# Mutating a nanobody against 4-oxalocrotonate tautomerase

The target, 4-oxalocrotonate tautomerase from Pseudomonadota: MPFVRIHHPSGNDPLYPTALSKGVHRALVDVFGIPQDDYFQALTSHNAGTELIGPAEFMGITHSDDLVIIQITCAEGRTTEQKKALYEAIAENVSNDAGVPRDDVIINLVETKRENWSFGNGHAPFA

The starting nanobody, numbered sequentially along the chain: DVQLVESGGGLVQPGGSLRLSCAASESIFSLGGMAWYRQGPGEQRELVAVIRTSGGTYYADSVKGRFTISRDNAKNMVYLLMSNLRPEDTAVYYCNRGGQDPWGQGTQVTVSS

Predicted structure:
């Protein structure tokens, strides 16, 4: 059930957004045990530097125009170590599959209560 | 129907080694990455290591450089090779997918000083 937002630079080849999308989803499946069909994502292409903005350096990490911001909303209950394992898996997958430098992969994980989810028709299936 | 069976635990001296095995049903193993967790006395289960379907791995800082996770896709097996064991590694060890049900009974590892 995780919901993913991927903000990425424009001007990449046609397979780049698919590689990002699948790389993130595969990490969720492999590390969080998400069912393969629980695939909820929104991808947005941005002009680098004007619409997708990050510091050139942060905490010893150098960023470039290849910067990608990935926000994942998921249910509560995962441990810090599971989250660290997810960040590593995402960085590896999108680097290998989409060519994003690992230093440009920014991840924010947002935990929510299960009652905060509706997948249509105004239903709250987990409340 | 679906089962996870851990084995290979035991009593070992500090500095020793053990190899844990996990037999997973195909219905769990084929779904994705596999992991080892451990639970010490009075503690919550904590992730120890992950092996992803790509072969990529993750290790908790407390075991990095001492433990090695591997998988045998033909046999639906996951392994944890533990070396240079310390008393704080004493726990029940579980293999699992994503930290969710189902769980096996685990295998006890005791590192006695």

Every structure and binding effect described here was predicted by computer, not measured.

## L31R, G32E and G98M

Together, L31R, G32E and G98M were predicted to weaken binding severely. The nanobody's Leu31 and Gly32, in CDR1, had only grazed the target around Val29, while Gly98 in CDR3 made a backbone hydrogen bond to the target's Gln82. The mutant had no reliable pose. Replacing two glycines with long side chains may have crowded the interface, but no single mutation could be blamed.

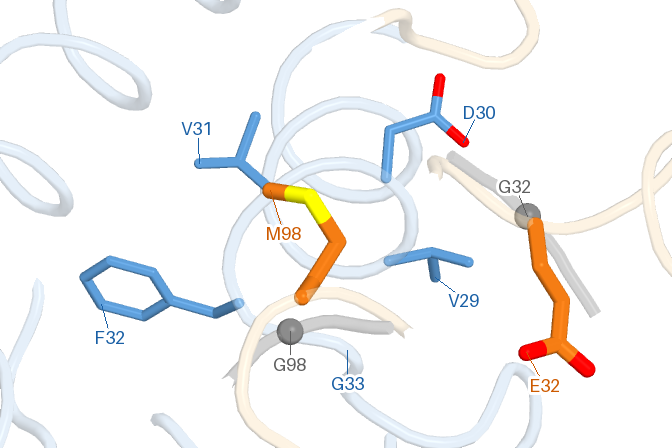
G98M and G32E overlaid on the earlier pose near target residues Val29 to Gly33, with old side chains gray, new ones orange and the target blue. Here and below, any dashes link polar atoms that lie close in one sampled model; the text follows the consensus of the predictions, so the two can differ.

## T53S

T53S left predicted binding about the same. In CDR2, serine kept both of threonine's hydrogen bonds to the target's Asp30, one of them through the backbone. It gave up packing against that aspartate, and the nanobody's Arg97 lost a hydrogen bond to the backbone of target Ile34. Threonine's methyl group seemed dispensable, but the starting design remained the baseline.

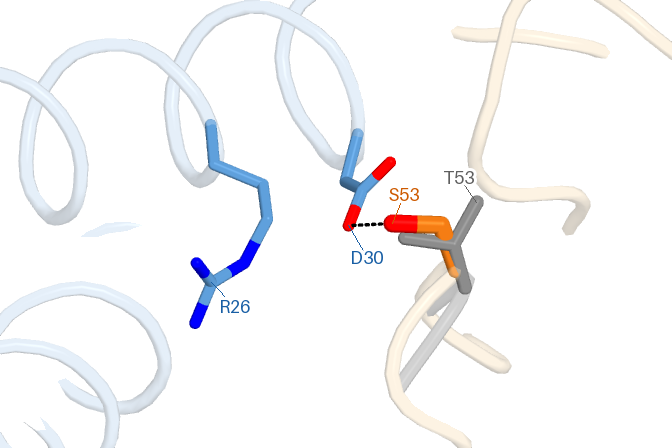
T53S beside the target's Arg26 and Asp30.

## G56N

G56N was predicted to weaken binding sharply. Gly56, in CDR2, had made only glancing contact with the target's Glu92, and with asparagine there the model could not place the nanobody confidently. So faint an original contact did not explain the loss.

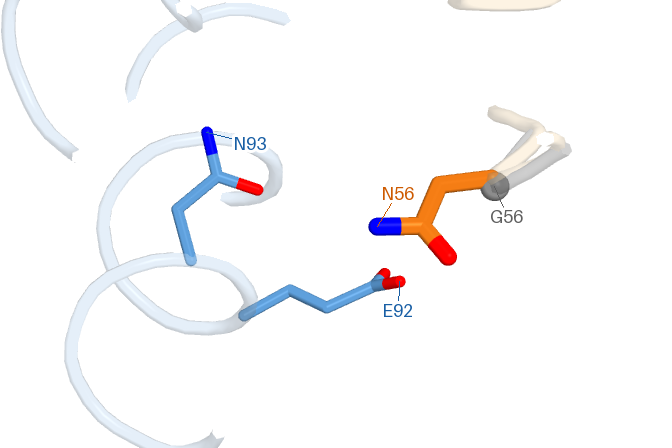
G56N overlaid on the earlier pose near the target's Glu92 and Asn93.

## L31E, R52L and T53S

The combination of L31E, R52L and T53S was predicted to strengthen binding, and it became the baseline. The nanobody's Glu31 made a backbone hydrogen bond to the target's Gln36, which leucine had only brushed. In CDR2, Leu52 kept arginine's packing against target Asp30 and Ala89, but lost the contact with Val31 and the salt bridge to Glu92. Ser53 held both hydrogen bonds to Asp30.

Since T53S alone had been neutral, the gain probably came from one or both of the other mutations. A compact hydrophobic side chain may suit the surface around Ala89, and an exposed salt bridge often adds little because water competes for both charges.

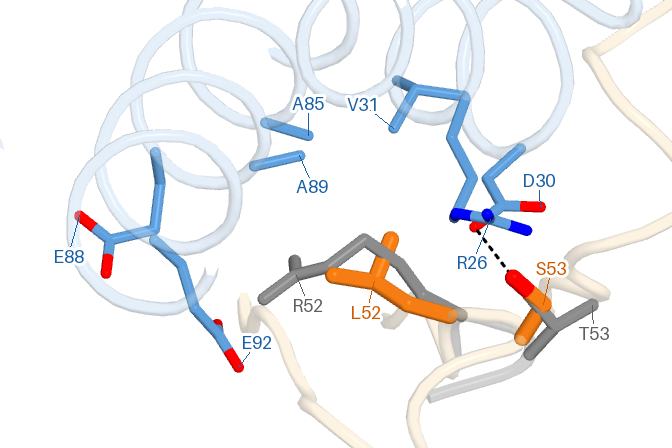
R52L and T53S with target residues including Asp30, Val31, Ala89 and Glu92.

## S53G

Predicted binding weakened greatly with S53G. Glycine retained the backbone hydrogen bond to the target's Asp30 but had no hydroxyl to make the second one. Threonine and serine had both supplied that group, suggesting that it mattered, although glycine may also have loosened the loop.

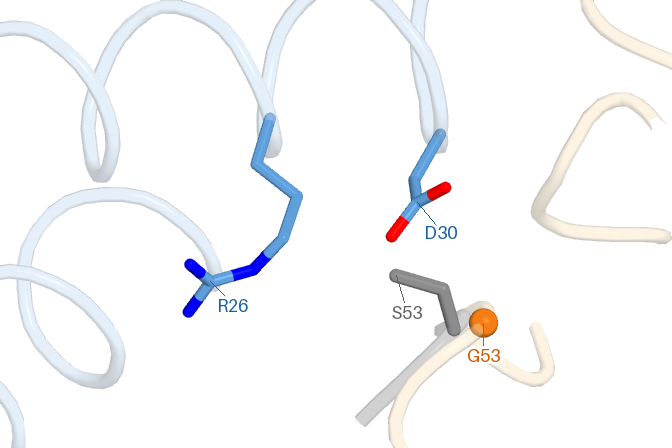
S53G next to the target's Arg26 and Asp30.

## S54H, Y58D and R97N

S54H, Y58D and R97N were jointly predicted to weaken binding by a wide margin. No dependable pose emerged. The nanobody's Ser54 had been peripheral, but Tyr58 in CDR2 had hydrogen-bonded to the target's Glu81 and packed against Lys84, Ala85 and Glu88. Arg97 in CDR3 had bonded to the backbone of target Gly33 and Ile34. Shortening both side chains plausibly removed two anchors, and Asp58 would have put negative charge near two glutamates.

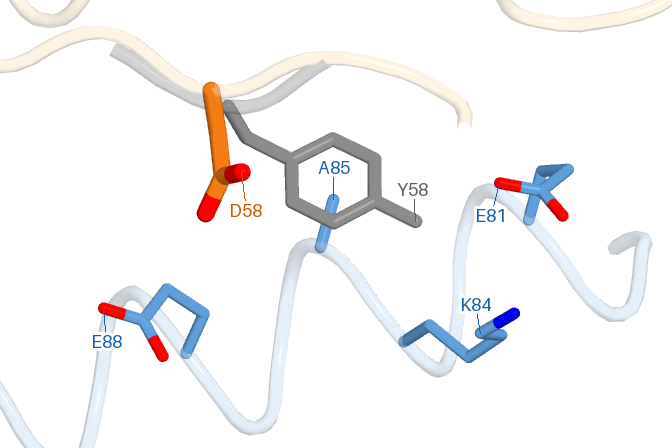
Y58D overlaid on the earlier pose by the target's Glu81, Lys84, Ala85 and Glu88.

## G98S

On its own, G98S was predicted to weaken binding. The backbone hydrogen bond to the target's Gln82 survived, so the contacts offered no explanation. CDR3 may have needed glycine's small size or backbone freedom here.

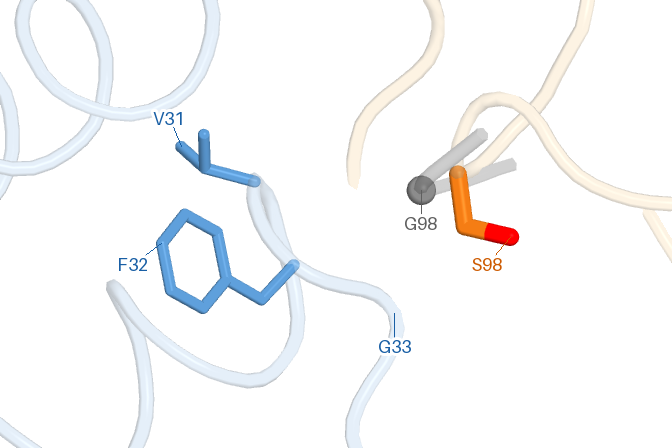
G98S near the target's Val31, Phe32 and Gly33.

## S53N

S53N brought a steep drop in predicted binding. Where serine had made two hydrogen bonds to the target's Asp30, asparagine yielded no trustworthy pose. An amide can donate hydrogen bonds too, but it is larger and reaches differently, so this site seemed to call specifically for a short side chain with a hydroxyl.

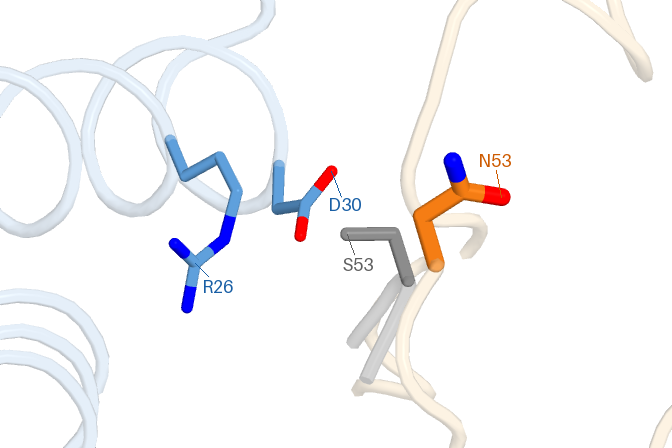
S53N alongside the target's Arg26 and Asp30.

## Q100L

Q100L was predicted to strengthen binding and was carried into the baseline. In CDR3, glutamine had hydrogen-bonded to the backbone of the target's Phe32, whereas leucine packed against the neighboring Gly33. Glycine leaves a flat stretch of backbone exposed, and covering it with a nonpolar side chain may have been worth more than a hydrogen bond that water could also supply.

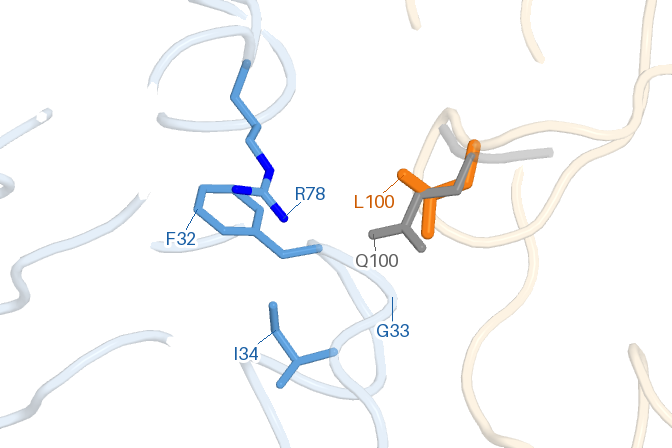
Q100L by the target's Phe32, Gly33, Ile34 and Arg78.

## Y58F

With Y58F, the prediction was for weaker binding. Phenylalanine kept the ring's packing against the target's Lys84, Ala85 and Glu88 but lost the hydrogen bond to Glu81. Because the two residues differ only by a hydroxyl, this was good evidence that the bond contributed.

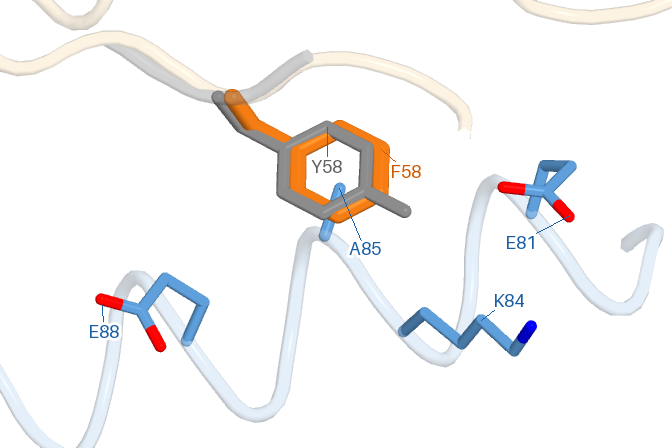
Y58F against the target's Glu81, Lys84, Ala85 and Glu88.

## S54A

S54A was also predicted to weaken binding. Ser54, in CDR2, had lightly touched the target's Asp30 and Asn93, and alanine retained only the touch on Asp30. These marginal contacts hardly accounted for the result, and the hydroxyl may instead have supported the loop or the surrounding water.

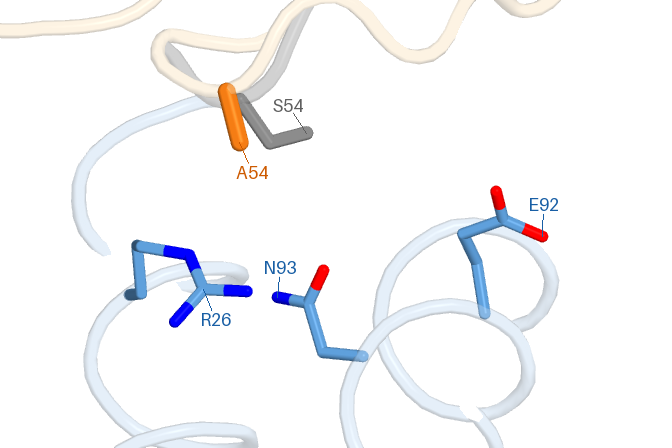
S54A near the target's Arg26, Glu92 and Asn93.

## V50Y, Y58F and G98S

Combining V50Y, Y58F and G98S was predicted to weaken binding drastically. The model found no convincing pose. Y58F and G98S had each been unfavorable alone. In CDR2, Val50 had just skimmed the target's Asp30 and Ala85, and a bulky tyrosine may not have fitted there, though its share of the loss was unknown.

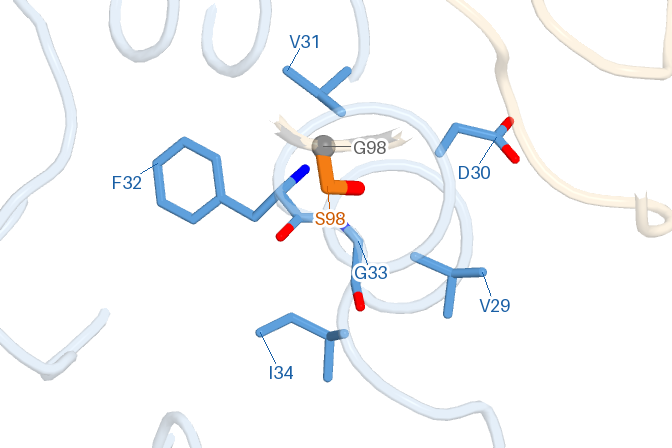
G98S overlaid on the earlier pose beside target residues Val29 to Ile34.

## G56N on the updated baseline

Here G56N was again predicted to weaken binding heavily. This time there was a pose, in which asparagine hydrogen-bonded to and packed against the target's Glu92, a residue glycine had scarcely reached. The nanobody's Arg97 also gained a bond to the backbone of target Val29. The contacts did not explain the loss, a reminder that adding them does not guarantee a better design.

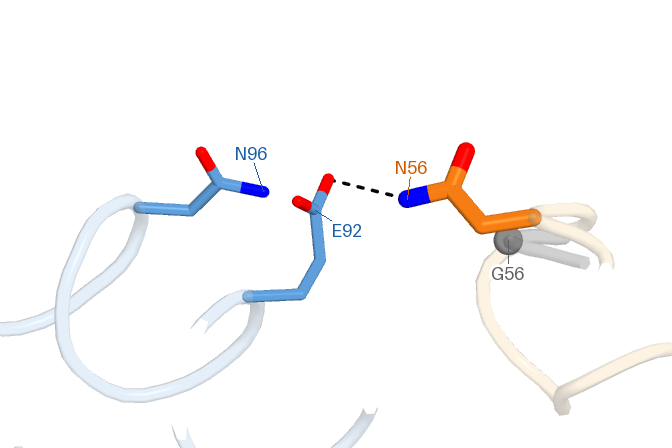
G56N with the target's Glu92 and Asn96.

## G56Y

G56Y was predicted to strengthen binding, making this mutant the new baseline. In place of glycine's faint contact, tyrosine packed against the target's Glu88 and Glu92 and hydrogen-bonded to Glu88. These glutamates lie one helical turn apart. A ring can rest on their nonpolar stems while its hydroxyl meets a carboxylate, which may be why tyrosine suited a site where asparagine, engaging only Glu92, did not.

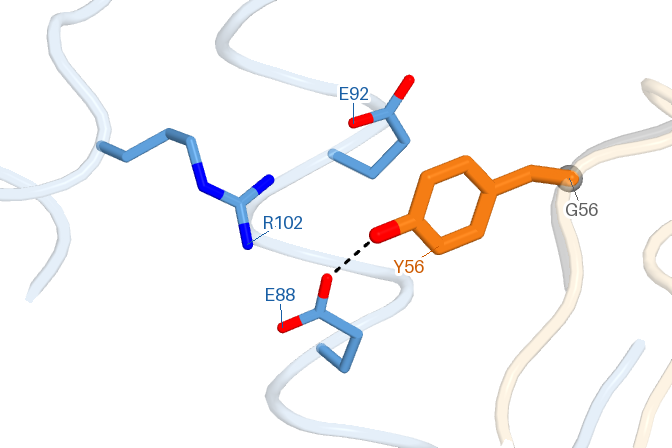
G56Y among the target's Glu88, Glu92 and Arg102.

## V50L, Y56T and L100I

A large weakening of binding was predicted for V50L, Y56T and L100I together. The nanobody's Leu50 gained packing against the target's Val31, but Thr56 lost tyrosine's hold on Glu88 and only grazed Glu92. Ile100 merely brushed target Phe32 and Gly33, where leucine had packed against the latter.

Elsewhere, the nanobody's Tyr58 lost its packing on target Lys84, while framework Asp61 formed a salt bridge with that lysine. The new contacts apparently could not offset those lost, though the three mutations were not separated.

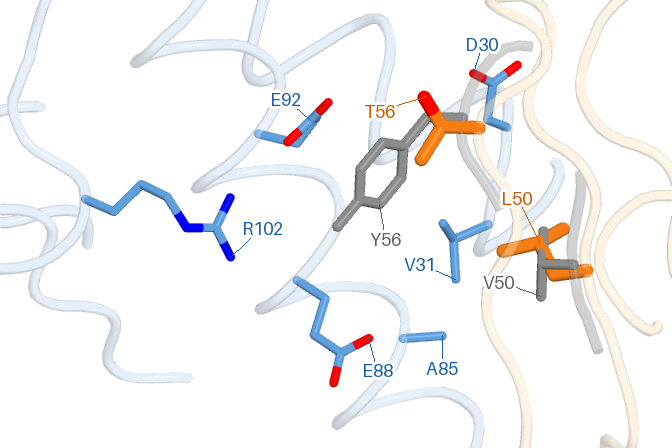
Y56T and V50L with target residues including Val31, Ala85, Glu88 and Glu92.

## L52I, S53N and Y56H

The CDR2 mutations L52I, S53N and Y56H were predicted to leave binding far weaker. The mutant could not be placed with confidence. All three replaced residues had engaged the target: Leu52 at Asp30 and Ala89, Ser53 at Asp30, and Tyr56 at Glu88 and Glu92. S53N alone had already disrupted the pose, so this said little about isoleucine or histidine.

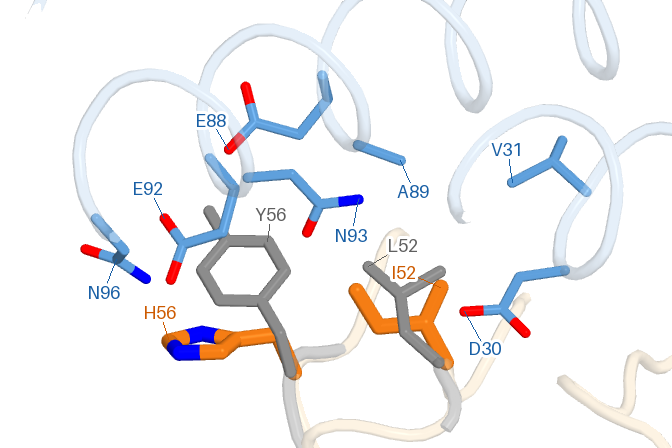
L52I and Y56H near target residues including Asp30, Ala89, Glu88 and Glu92.

## Y58G

Y58G was predicted to weaken binding dramatically. Removing the side chain took away both the hydrogen bond to the target's Glu81 and the packing on Lys84, Ala85 and Glu88, and no reliable pose remained. The milder loss with phenylalanine suggested that the ring mattered in addition to the hydroxyl.

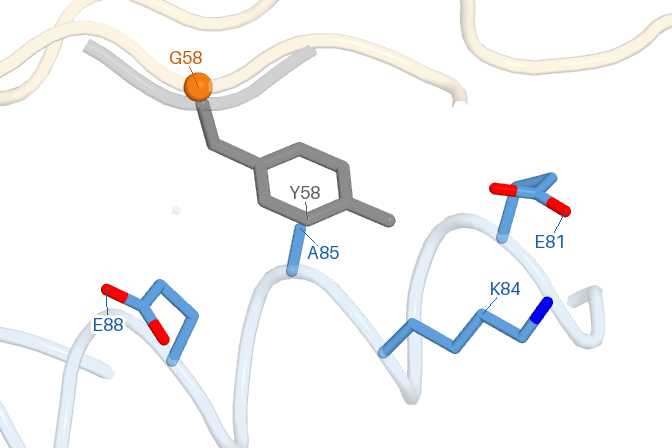
Y58G by the target's Glu81, Lys84, Ala85 and Glu88.

## S54G

Binding was predicted to weaken with S54G. Serine's light touch on the target's Asp30 disappeared, leaving glycine with no stable contact. As with alanine, the interface revealed little, and an indirect role for serine remained plausible.

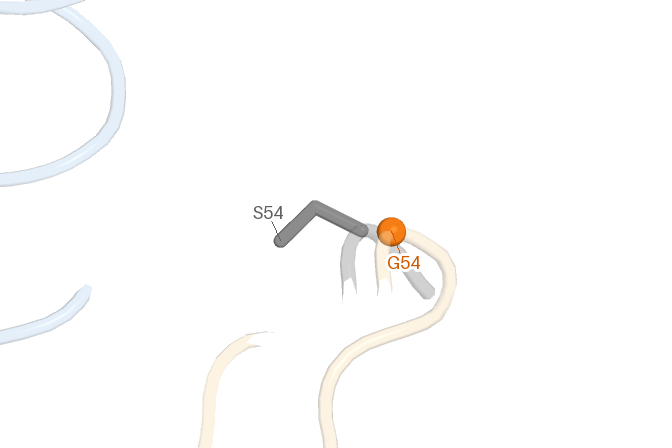
S54G, with no target residue close enough to be drawn.

## G33S, Y58S and G98P

G33S, Y58S and G98P together were predicted to weaken binding severely. There was no credible pose. The nanobody's Gly33, in CDR1, and Gly98 had made backbone hydrogen bonds to the target's Asp30 and Gln82, respectively. Serine added bulk at the first, and proline restricted the backbone at the second, while Ser58 lacked the tyrosine ring. Any of these could have contributed.

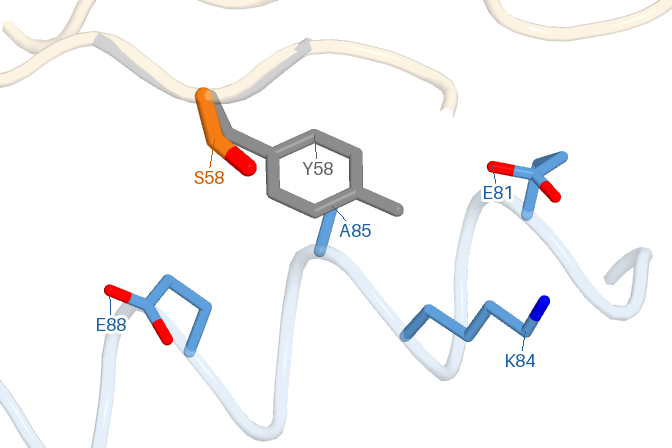
Y58S overlaid on the earlier pose near the target's Glu81, Lys84, Ala85 and Glu88.

## The resulting design

The best design carried L31E, R52L, T53S, G56Y and Q100L. It was predicted to bind far more strongly than the starting nanobody, with a confidently modelled interface.

Its sequence: DVQLVESGGGLVQPGGSLRLSCAASESIFSEGGMAWYRQGPGEQRELVAVILSSGYTYYADSVKGRFTISRDNAKNMVYLLMSNLRPEDTAVYYCNRGGLDPWGQGTQVTVSS

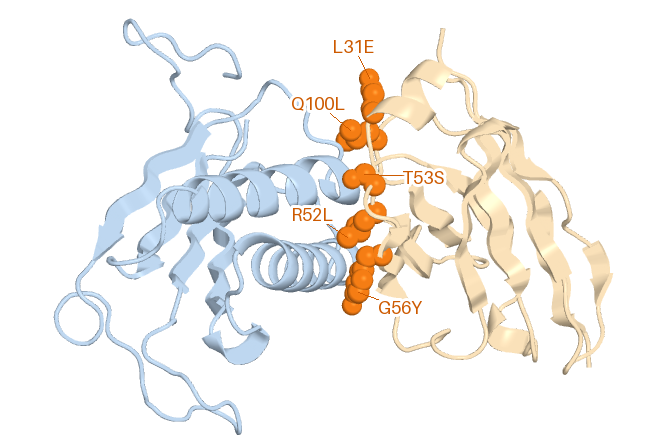
The whole final complex, with the target pale blue, the nanobody pale orange and side chains that differ from the start as orange spheres.

## What this target wants from a binder

Along the target's helix from Glu81 to Glu92, the predictions favored tyrosines at nanobody positions 56 and 58, each combining ring packing with a hydrogen bond to a glutamate. Framework residues Tyr37, Leu47 and Ala60 added packing at the target's Glu81 and Gln82.

At the target's Asp30, they favored serine or threonine at nanobody position 53, supported by a backbone bond from the nanobody's Gly33. Leu52 and Glu31 were favorable as part of a combination. The target's Gly33 loop suited leucine at position 100, alongside the backbone-binding Arg97.

The predictions also favored keeping the nanobody's Gly98 and Ser54, despite the latter's few contacts. They argued against asparagine at 53 or 56, glycine at 53, and removing either the hydroxyl or the ring from Tyr58.